The target is restriction alleviation protein Lar from Eubacteriales: MEIYEMIDLQDCPRCLGPSLLEEVDHGFYVTCMDCGCQSATFRYNNDEDKLEAAKKTAELWNTGKVIYTGYGD

The starting antibody Fv, numbered sequentially along each chain, is: VH: QVQLVQSGAEVKKPGASVKVSCKASGYRFKYYVIHWVRQAPGQGLEWMGYILPENGYTKYNEKFKGKATMTSDTSASTAYMELSSLRSDDTAVYYCARWPLLSLRSVYWGQGTTVTVSS VL: DIVMTQSPSTLSASVGDRVTITCKASQSVGRLLAWYQQKPGKAPKLLISDATSLQSGVPSRFSGSGSGTEFTLTISSLQPDDFATYFCQQNPGHRVTFGQGTKLEIK

Predicted starting complex, target first:
Amino acid sequence: MEIYEMIDLQDCPRCLGPSLLEEVDHGFYVTCMDCGCQSATFRYNNDEDKLEAAKKTAELWNTGKVIYTGYGD
Amino acid sequence: QVQLVQSGAEVKKPGASVKVSCKASGYRFKYYVIHWVRQAPGQGLEWMGYILPENGYTKYNEKFKGKATMTSDTSASTAYMELSSLRSDDTAVYYCARWPLLSLRSVYWGQGTTVTVSS
Amino acid sequence: DIVMTQSPSTLSASVGDRVTITCKASQSVGRLLAWYQQKPGKAPKLLISDATSLQSGVPSRFSGSGSGTEFTLTISSLQPDDFATYFCQQNPGHRVTFGQGTKLEIK
Repeated sequence: MEIYEMIDLQDCPRCLGPSLLEEVDHGFYVTCMDCGCQSATFRYNNDEDKLEAAKKTAELWNTGKVIYTGYGD
Repeated sequence: QVQLVQSGAEVKKPGASVKVSCKASGYRFKYYVIHWVRQAPGQGLEWMGYILPENGYTKYNEKFKGKATMTSDTSASTAYMELSSLRSDDTAVYYCARWPLLSLRSVYWGQGTTVTVSS
Repeated sequence: DIVMTQSPSTLSASVGDRVTITCKASQSVGRLLAWYQQKPGKAPKLLISDATSLQSGVPSRFSGSGSGTEFTLTISSLQPDDFATYFCQQNPGHRVTFGQGTKLEIK
């Protein structure tokens, strides 16, 4: 079972660029490959909760809940 | 275990082109960005760009736009980088590598491919 | 682009020495800074990620510090295996640049 195959991501809510789900130590975020905005990171404590964390992260992204980073802004 | 295995060394004449391959194993190739980095003799590392195999999206260092073309073949788990209109200053070792866009936590490098351009 | 400037360019040291290599960014990169070791003919090896996080299998004599624009790599007691070239890398916002490198040579 691949988490990436179970997650559906909308294009970037800011610029319509492609989005990418990435894992950081026990959590996930989504980032825009064009403008660099990102969702909050949703962390998990147990491996059993890993998929749910990824789904919650995707939901934040897909409903436009993004954080604008200061990189290159 | 993640591995990136690159194609062998190339010797080319100015004006030719070369296509370097990077075969990935030990992970789901489609979902992870592949970067390309060059290192000219006696010099530091220079980032060339990346590709996401899932959708073919590429981002290039402006310096290499028009020179480098990155592609991938998901069925072969292989990324490619083609250099066109080779000049002697394209002589370098070319690396493929895997690391996340916003984190440097999981980093894997290919062994490098030496491209020599000489008349 | 963010320019990464390393100092010194070359460092001569003896086994057992404490050495420090500095990397300065032309603008803030937060904590998104890595340190690599590279030996001749080999690909770079990641030592430290996120400015301070030691990679698995890397000896504890290596440490990193800094944030924003100034970062250091420290080797607390230099070993023979540590003679190599060291690079910093920044990665925020999908634009990647490397420092020019510091060659650590035996004295």

Every structure and binding effect described here comes from a prediction model, with nothing measured at the bench.

Predicted binding after heavy p.Tyr50Ala/p.Leu101His is about the same, so the starting design remains the reference. Heavy Ala50 gives up the tyrosine's packing and hydrogen bond with target Met33. Heavy His101 trades target Leu20 for Thr31 and a hydrogen bond to the Cys32 backbone, so gains and losses may cancel.

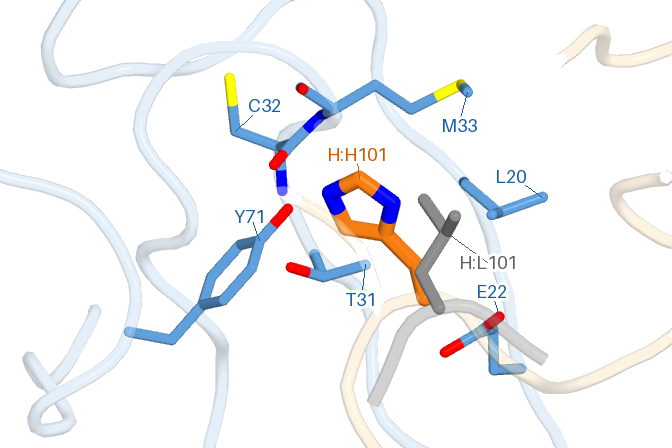
Heavy p.Leu101His, old side chain gray and new orange, with target Leu20, Thr31, Cys32 and Met33 in blue. Only one of the repeated predictions is pictured each time, with dashes for its possible hydrogen bonds; some don't hold up in repeat predictions, and the text doesn't count them.

With heavy p.Ser106Glu/light p.Leu32Asn, the modelled binder grips the target better, and this becomes the reference. Heavy Glu106 only grazes target Glu23 and Asp25, and light position 32 has no stable contact before or after. Elsewhere, target Asp34 gains a salt bridge to heavy Lys59 and loses its hydrogen bond to heavy Tyr57, so the benefit may be indirect.

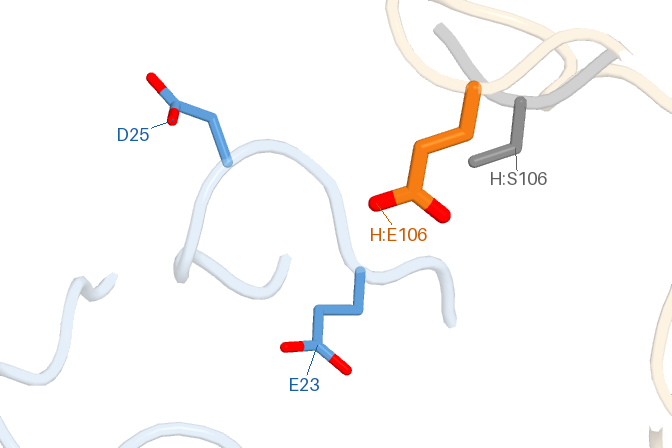
Heavy p.Ser106Glu beside target Glu23 and Asp25.

For heavy p.Leu52Ile/light p.Pro92Met, the computed call is strongly unfavorable. In the reference, heavy Leu52 rests against target Leu20 and Met33, while light Pro92 skims target Asp73. The variant cannot be placed reliably, so contacts cannot tell us which edit hurts.

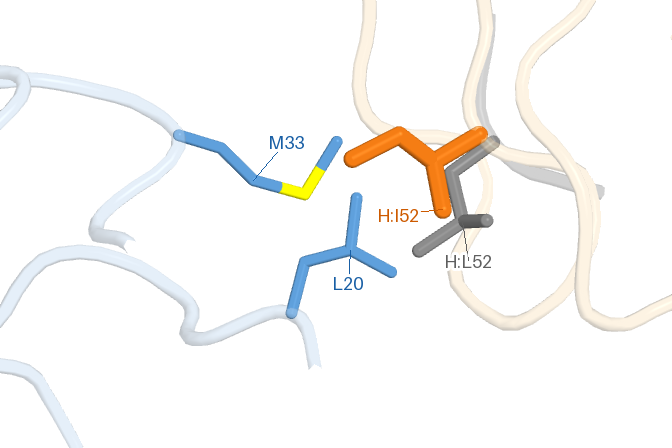
Heavy p.Leu52Ile laid onto the reference pose, with target Leu20 and Met33.

My guess from the model is that heavy p.Leu101Lys/p.Ser103Met weakens binding. Heavy Lys101 reaches the target's Cys32 backbone but loses the leucine's packing against Leu20, Glu22 and Thr31. Heavy Met103 adds contact with target Tyr29, which may not offset putting a charge on a largely nonpolar patch.

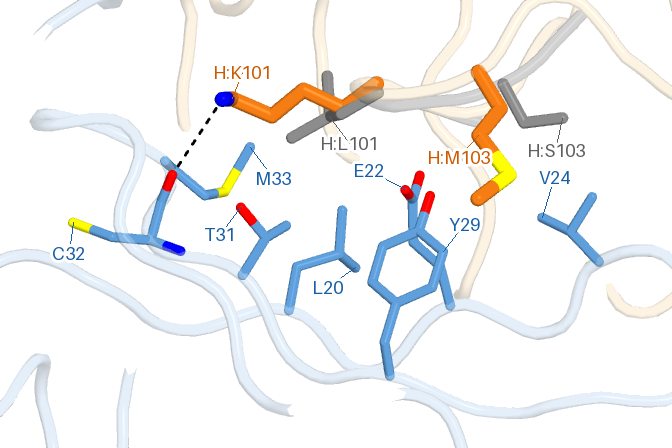
Heavy p.Leu101Lys/p.Ser103Met among target Leu20, Val24, Tyr29, Cys32 and Met33.

Per the model, heavy p.Leu102Tyr/light p.Gly93Pro probably lowers affinity. Heavy Tyr102 keeps the leucine's packing partners and bonds to the target's Gly36 backbone, but its own backbone lets go of target Tyr29. Light Pro93 settles against target Tyr71. The lost bond may matter more than the added contacts.

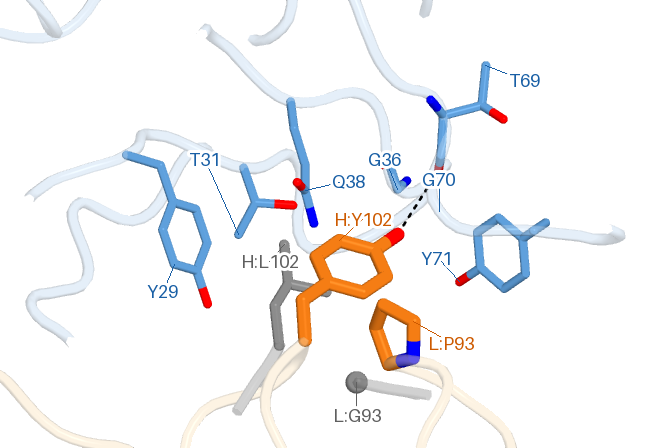
Heavy p.Leu102Tyr/light p.Gly93Pro with target Tyr29, Gly36, Gln38 and Tyr71.

Here's my read on heavy p.Leu101Asp/light p.Ser28Met: a large predicted loss in affinity. No dependable pose emerges. Light Ser28 only brushes target Tyr71 in the reference, so I suspect heavy Asp101, which would replace hydrophobic packing with a negative charge next to target Glu22.

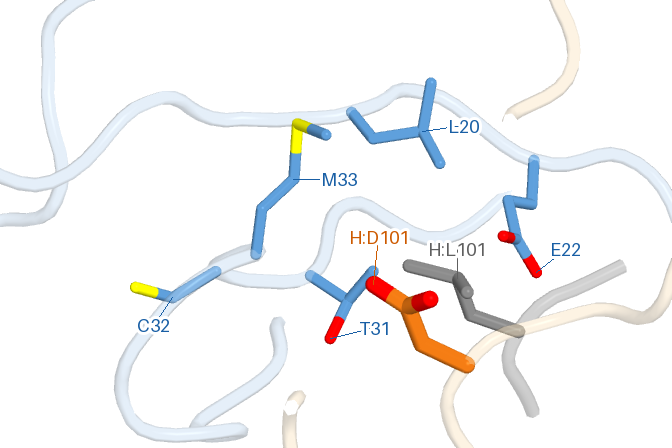
Heavy p.Leu101Asp with target Leu20, Glu22, Thr31 and Met33.

Binding after heavy p.Tyr31Val/p.Asn55Leu is predicted to be weaker. Heavy position 31 still meets target Tyr4, and heavy position 55 still sits just within reach of target Pro18. Valine offers less surface than an aromatic ring, but the contacts do not clearly explain the drop.

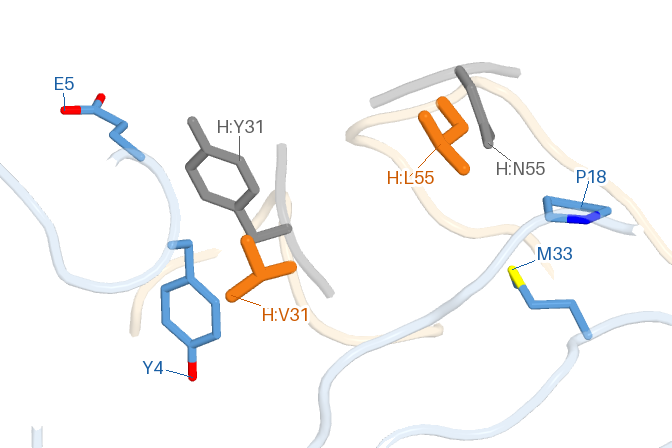
Heavy p.Tyr31Val/p.Asn55Leu with target Tyr4, Glu5 and Pro18.

With heavy p.Pro100Ala/p.Leu101Val, the binder is expected to grip about as well as the reference. Heavy Ala100 loosens the proline's contact with target Val24. Heavy Val101 no longer reaches target Leu20 or Met33, but it stays against Thr31 and keeps its backbone bond to Glu22, which apparently suffices in this pairing.

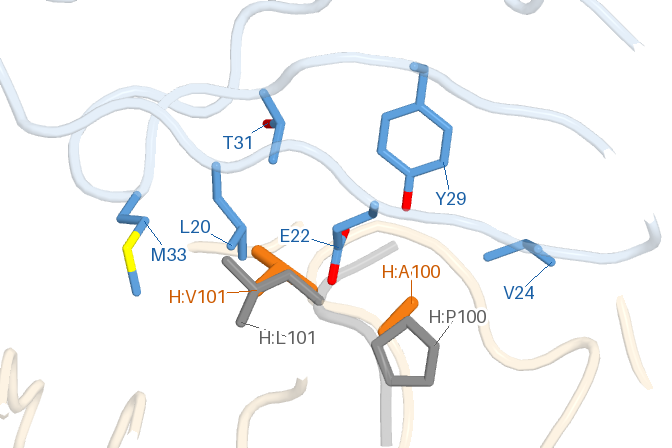
Heavy p.Pro100Ala/p.Leu101Val with target Glu22, Val24, Thr31 and Met33.

The next round evaluates heavy p.Ser103Trp/light p.Pro92Ser, and the prediction is unfavorable. Heavy Trp103 adds target Tyr29 to its Val24 contact, and light Ser92 meets target Tyr71. However, heavy Leu102 loses its backbone bond to target Tyr29, and heavy Lys59 its salt bridge to target Asp34. That backbone bond also disappears in the heavy Met103 variant, so bulk here may displace the loop.

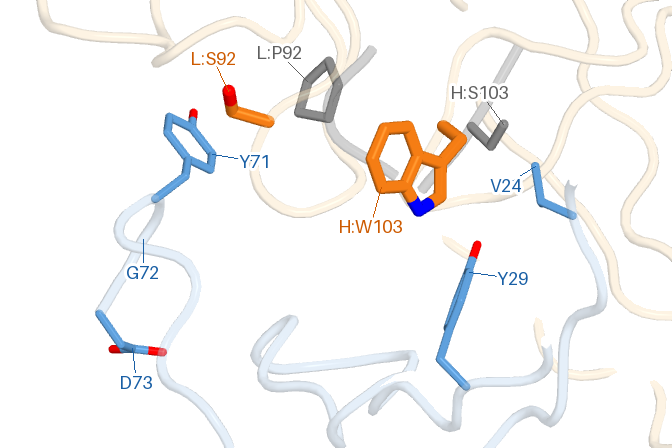
Heavy p.Ser103Trp/light p.Pro92Ser with target Val24, Tyr29 and Tyr71.

My guess is that heavy p.Glu106Leu/light p.Gly93Ala leaves predicted binding essentially unchanged. Heavy Leu106 still grazes target Glu23, while light Ala93 loses a faint contact with target Gly72. The glutamate stays in the reference, though its charge seems dispensable.

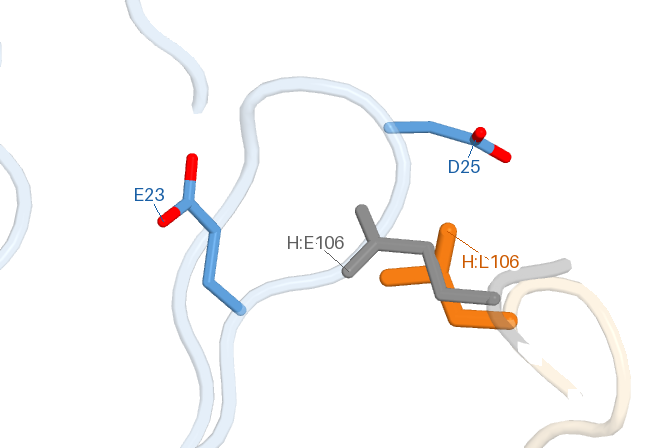
Heavy p.Glu106Leu beside target Glu23 and Asp25.

Per the model, heavy p.Lys59Glu/p.Leu101Ile probably lowers affinity sharply. Reversing the charge of heavy Lys59 could turn its salt bridge with target Asp34 into repulsion, while isoleucine keeps heavy position 101 hydrophobic. I suspect the reversal, but the pose is too uncertain to inspect and neither edit is tested alone.

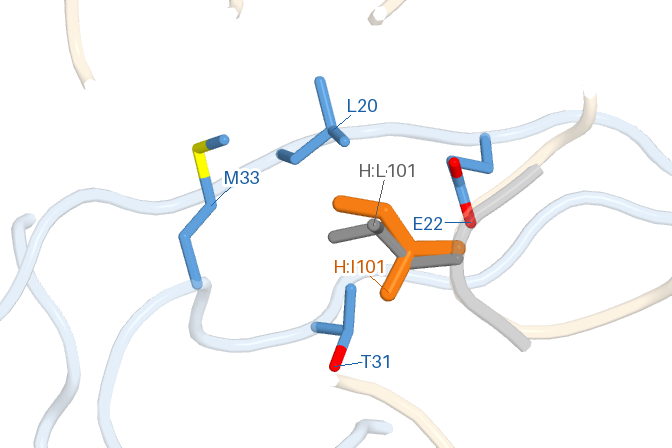
Heavy p.Leu101Ile laid onto the reference pose, with target Leu20, Glu22, Thr31 and Met33.

My read on heavy p.Leu101Phe/light p.Arg95Leu is a predicted loss in affinity. Heavy Phe101 covers much of the leucine's patch but no longer packs against target Glu22, and light Leu95 drops the arginine's contact with target Asp73. Heavy Lys59 also loses its salt bridge to target Asp34, and heavy Leu102 its bond to target Tyr29, suggesting a wider shift.

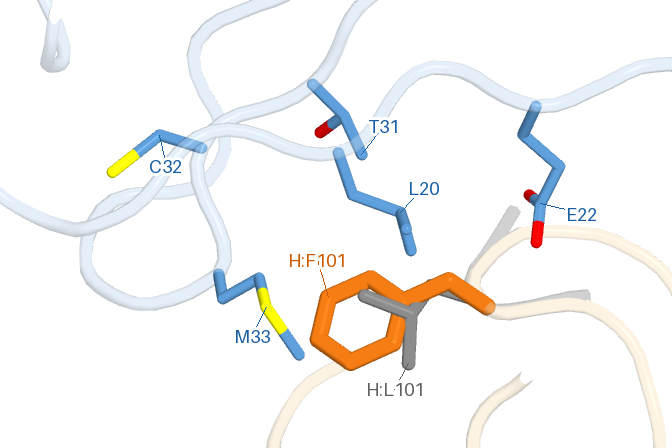
Heavy p.Leu101Phe with target Leu20, Glu22, Thr31 and Met33.

Computed binding after heavy p.Leu101Arg/p.Leu102Asn is far weaker. In the reference, these leucines cover the target's strands, including Leu20, Tyr29 and Thr31. The variant has no trustworthy placement, plausibly because both hydrophobic side chains become polar at once.

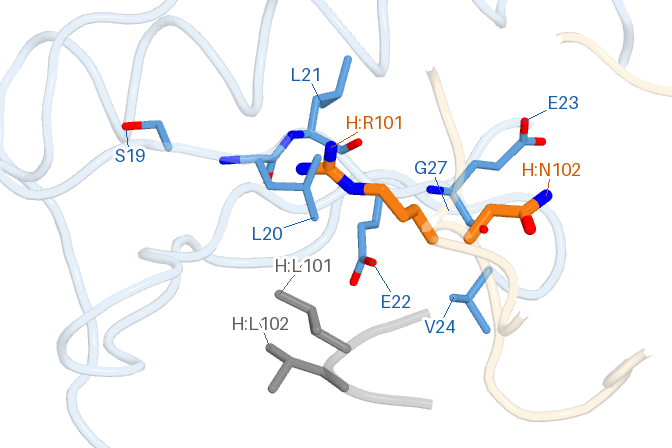
Heavy p.Leu101Arg/p.Leu102Asn laid onto the reference pose, with target Leu20, Glu22 and Val24.

With light p.Ser28Thr/p.Arg95Leu, the modelled grip is about the same. Light position 28 loses its glancing contact with target Tyr71, and light position 95 leaves target Asp73. Since light Leu95 is tolerated here, heavy Phe101 looks the likelier cause of the loss when those two are paired.

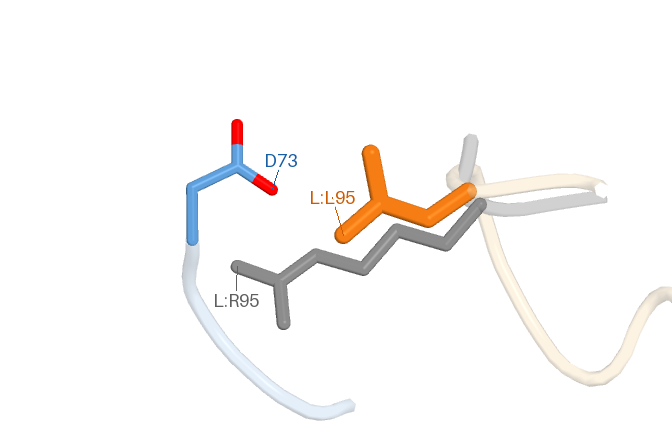
Light p.Arg95Leu beside target Asp73.

For heavy p.Leu101Phe/light p.Pro92Lys, the model's call is unfavorable. Light Lys92 lies against target Tyr71, whereas the proline skims target Asp73. Heavy Phe101 again keeps its backbone bond to target Glu22 without packing against it, which suggests that the large ring fits less well than leucine.

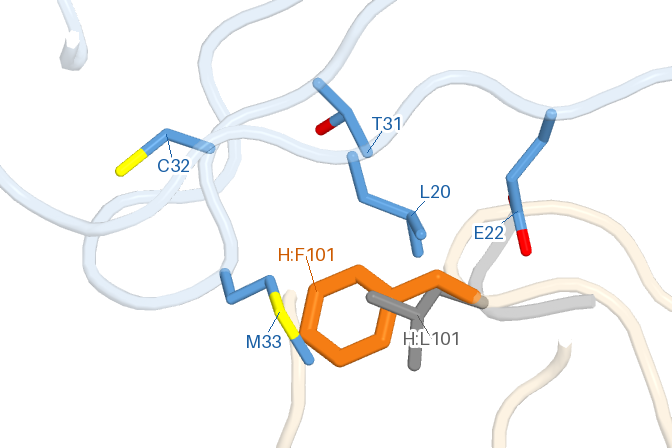
Heavy p.Leu101Phe among target Leu20, Glu22, Thr31, Cys32 and Met33.

Going by the prediction, my guess is that heavy p.Pro100Asn/light p.Val29Ala strengthens binding, and both edits enter the reference. Where heavy Pro100 leans on target Val24, the asparagine lies against target Glu22 and hydrogen-bonds to the Glu23 backbone. The backbone of heavy Leu102 also gains a bond to target Glu22. Closer pairing with this strand is a plausible explanation, though light Ala29, which has no stable target contact, could help indirectly.

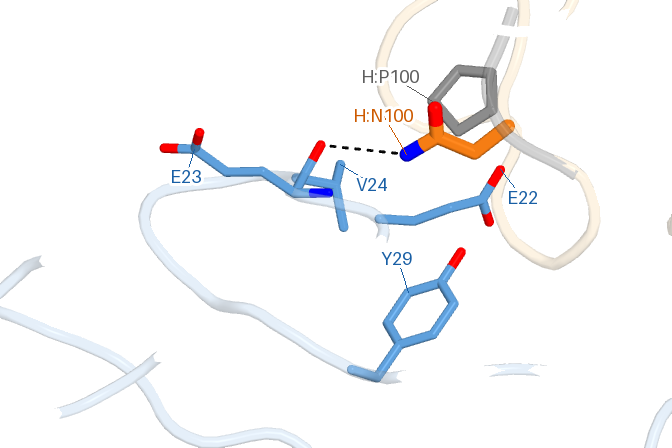
Heavy p.Pro100Asn with target Glu22, Glu23, Val24 and Tyr29.

Per the model, heavy p.Tyr31Phe/p.Leu101Asn probably cuts affinity far below that of the new reference. Without the hydroxyl, heavy Phe31 loses the hydrogen bond to target Glu5. Heavy Asn101 retains its backbone bond to target Glu22 but none of the leucine's packing. Either loss could contribute.

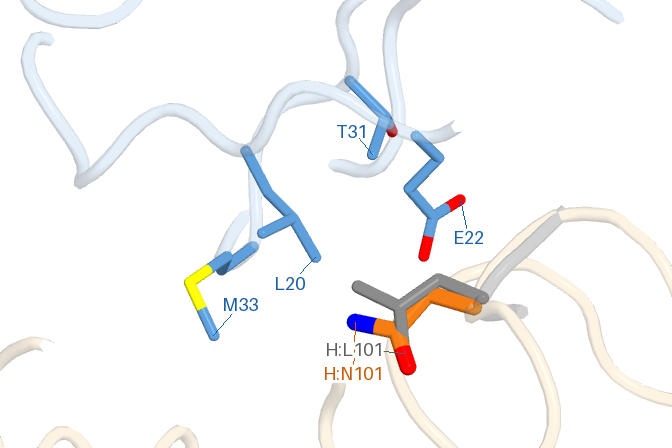
Heavy p.Leu101Asn with target Leu20, Glu22, Thr31 and Met33.

Here's my read on heavy p.Tyr32His/p.Arg105Lys: probably a gain in predicted affinity, and both edits are kept. Heavy His32 only brushes target Tyr4, to which the tyrosine hydrogen-bonds, and heavy Lys105 rests on target Val24 as the arginine does. Light His94 loses its bonds to the target backbone at Cys32 and Met33. These contacts do not explain the gain.

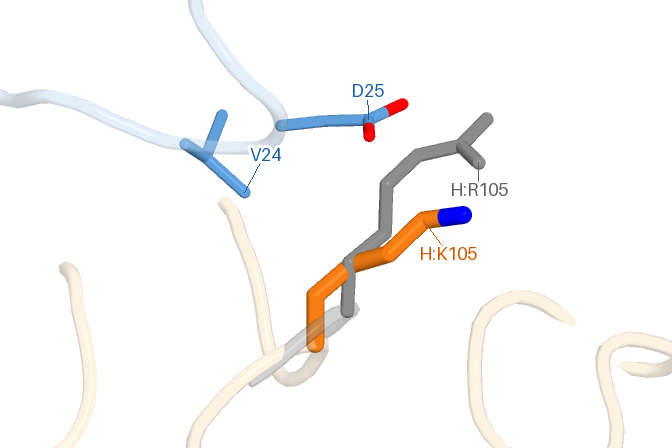
Heavy p.Arg105Lys beside target Val24 and Asp25.

This reference is the best design overall, with a confidently modelled interface and far better predicted binding than the start. It carries heavy p.Tyr32His/p.Pro100Asn/p.Arg105Lys/p.Ser106Glu and light p.Val29Ala/p.Leu32Asn.

Its sequence is: VH: QVQLVQSGAEVKKPGASVKVSCKASGYRFKYHVIHWVRQAPGQGLEWMGYILPENGYTKYNEKFKGKATMTSDTSASTAYMELSSLRSDDTAVYYCARWNLLSLKEVYWGQGTTVTVSS VL: DIVMTQSPSTLSASVGDRVTITCKASQSAGRNLAWYQQKPGKAPKLLISDATSLQSGVPSRFSGSGSGTEFTLTISSLQPDDFATYFCQQNPGHRVTFGQGTKLEIK

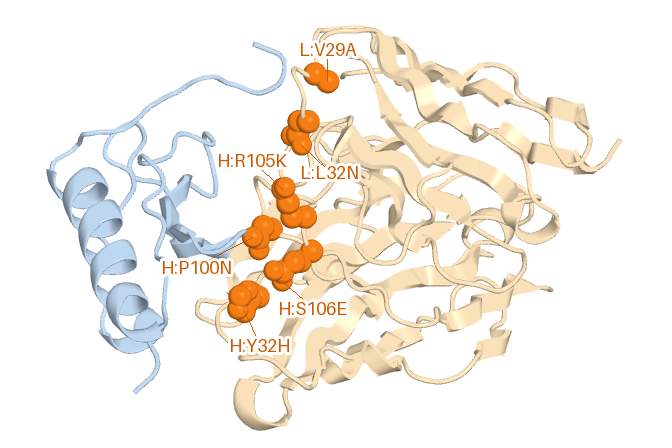
The whole final complex, target pale blue and binder pale orange, with side chains that differ from the start as orange spheres.

Against Lar, the predictions favor a heavy CDR3 that lays medium-sized hydrophobic side chains across the target's strands. Heavy Leu101 covers target Leu20, Glu22, Thr31 and Met33, while heavy Leu102 covers target Tyr29, Thr31, Gln38 and Tyr71. Their backbones bond to target Glu22 and Tyr29, respectively. Alongside them, polar heavy Asn100 bonds to the target's Glu23 backbone, and small heavy Ser103 joins heavy Lys105 on target Val24.

Around that core, heavy Tyr50, Leu52 and Tyr57 supply aromatic and aliphatic surface for target Met33, and heavy Tyr57 and Lys59 offer hydrogen bonds to target Asp34. Basic heavy Arg28 pairs with target Glu2, while heavy Tyr31 provides a ring and hydroxyl for target Tyr4 and Glu5. Light Asn91 and His94 meet target Tyr71.

Because every edit comes paired, the cautions are inferences. The predictions favor keeping both central leucines, although valine and histidine are tolerated at heavy 101 in their pairings. They argue against a charge, asparagine or phenylalanine there, tyrosine or asparagine at heavy 102, bulk at heavy 103, an acid at heavy 59, and replacing heavy Tyr31 or light Pro92.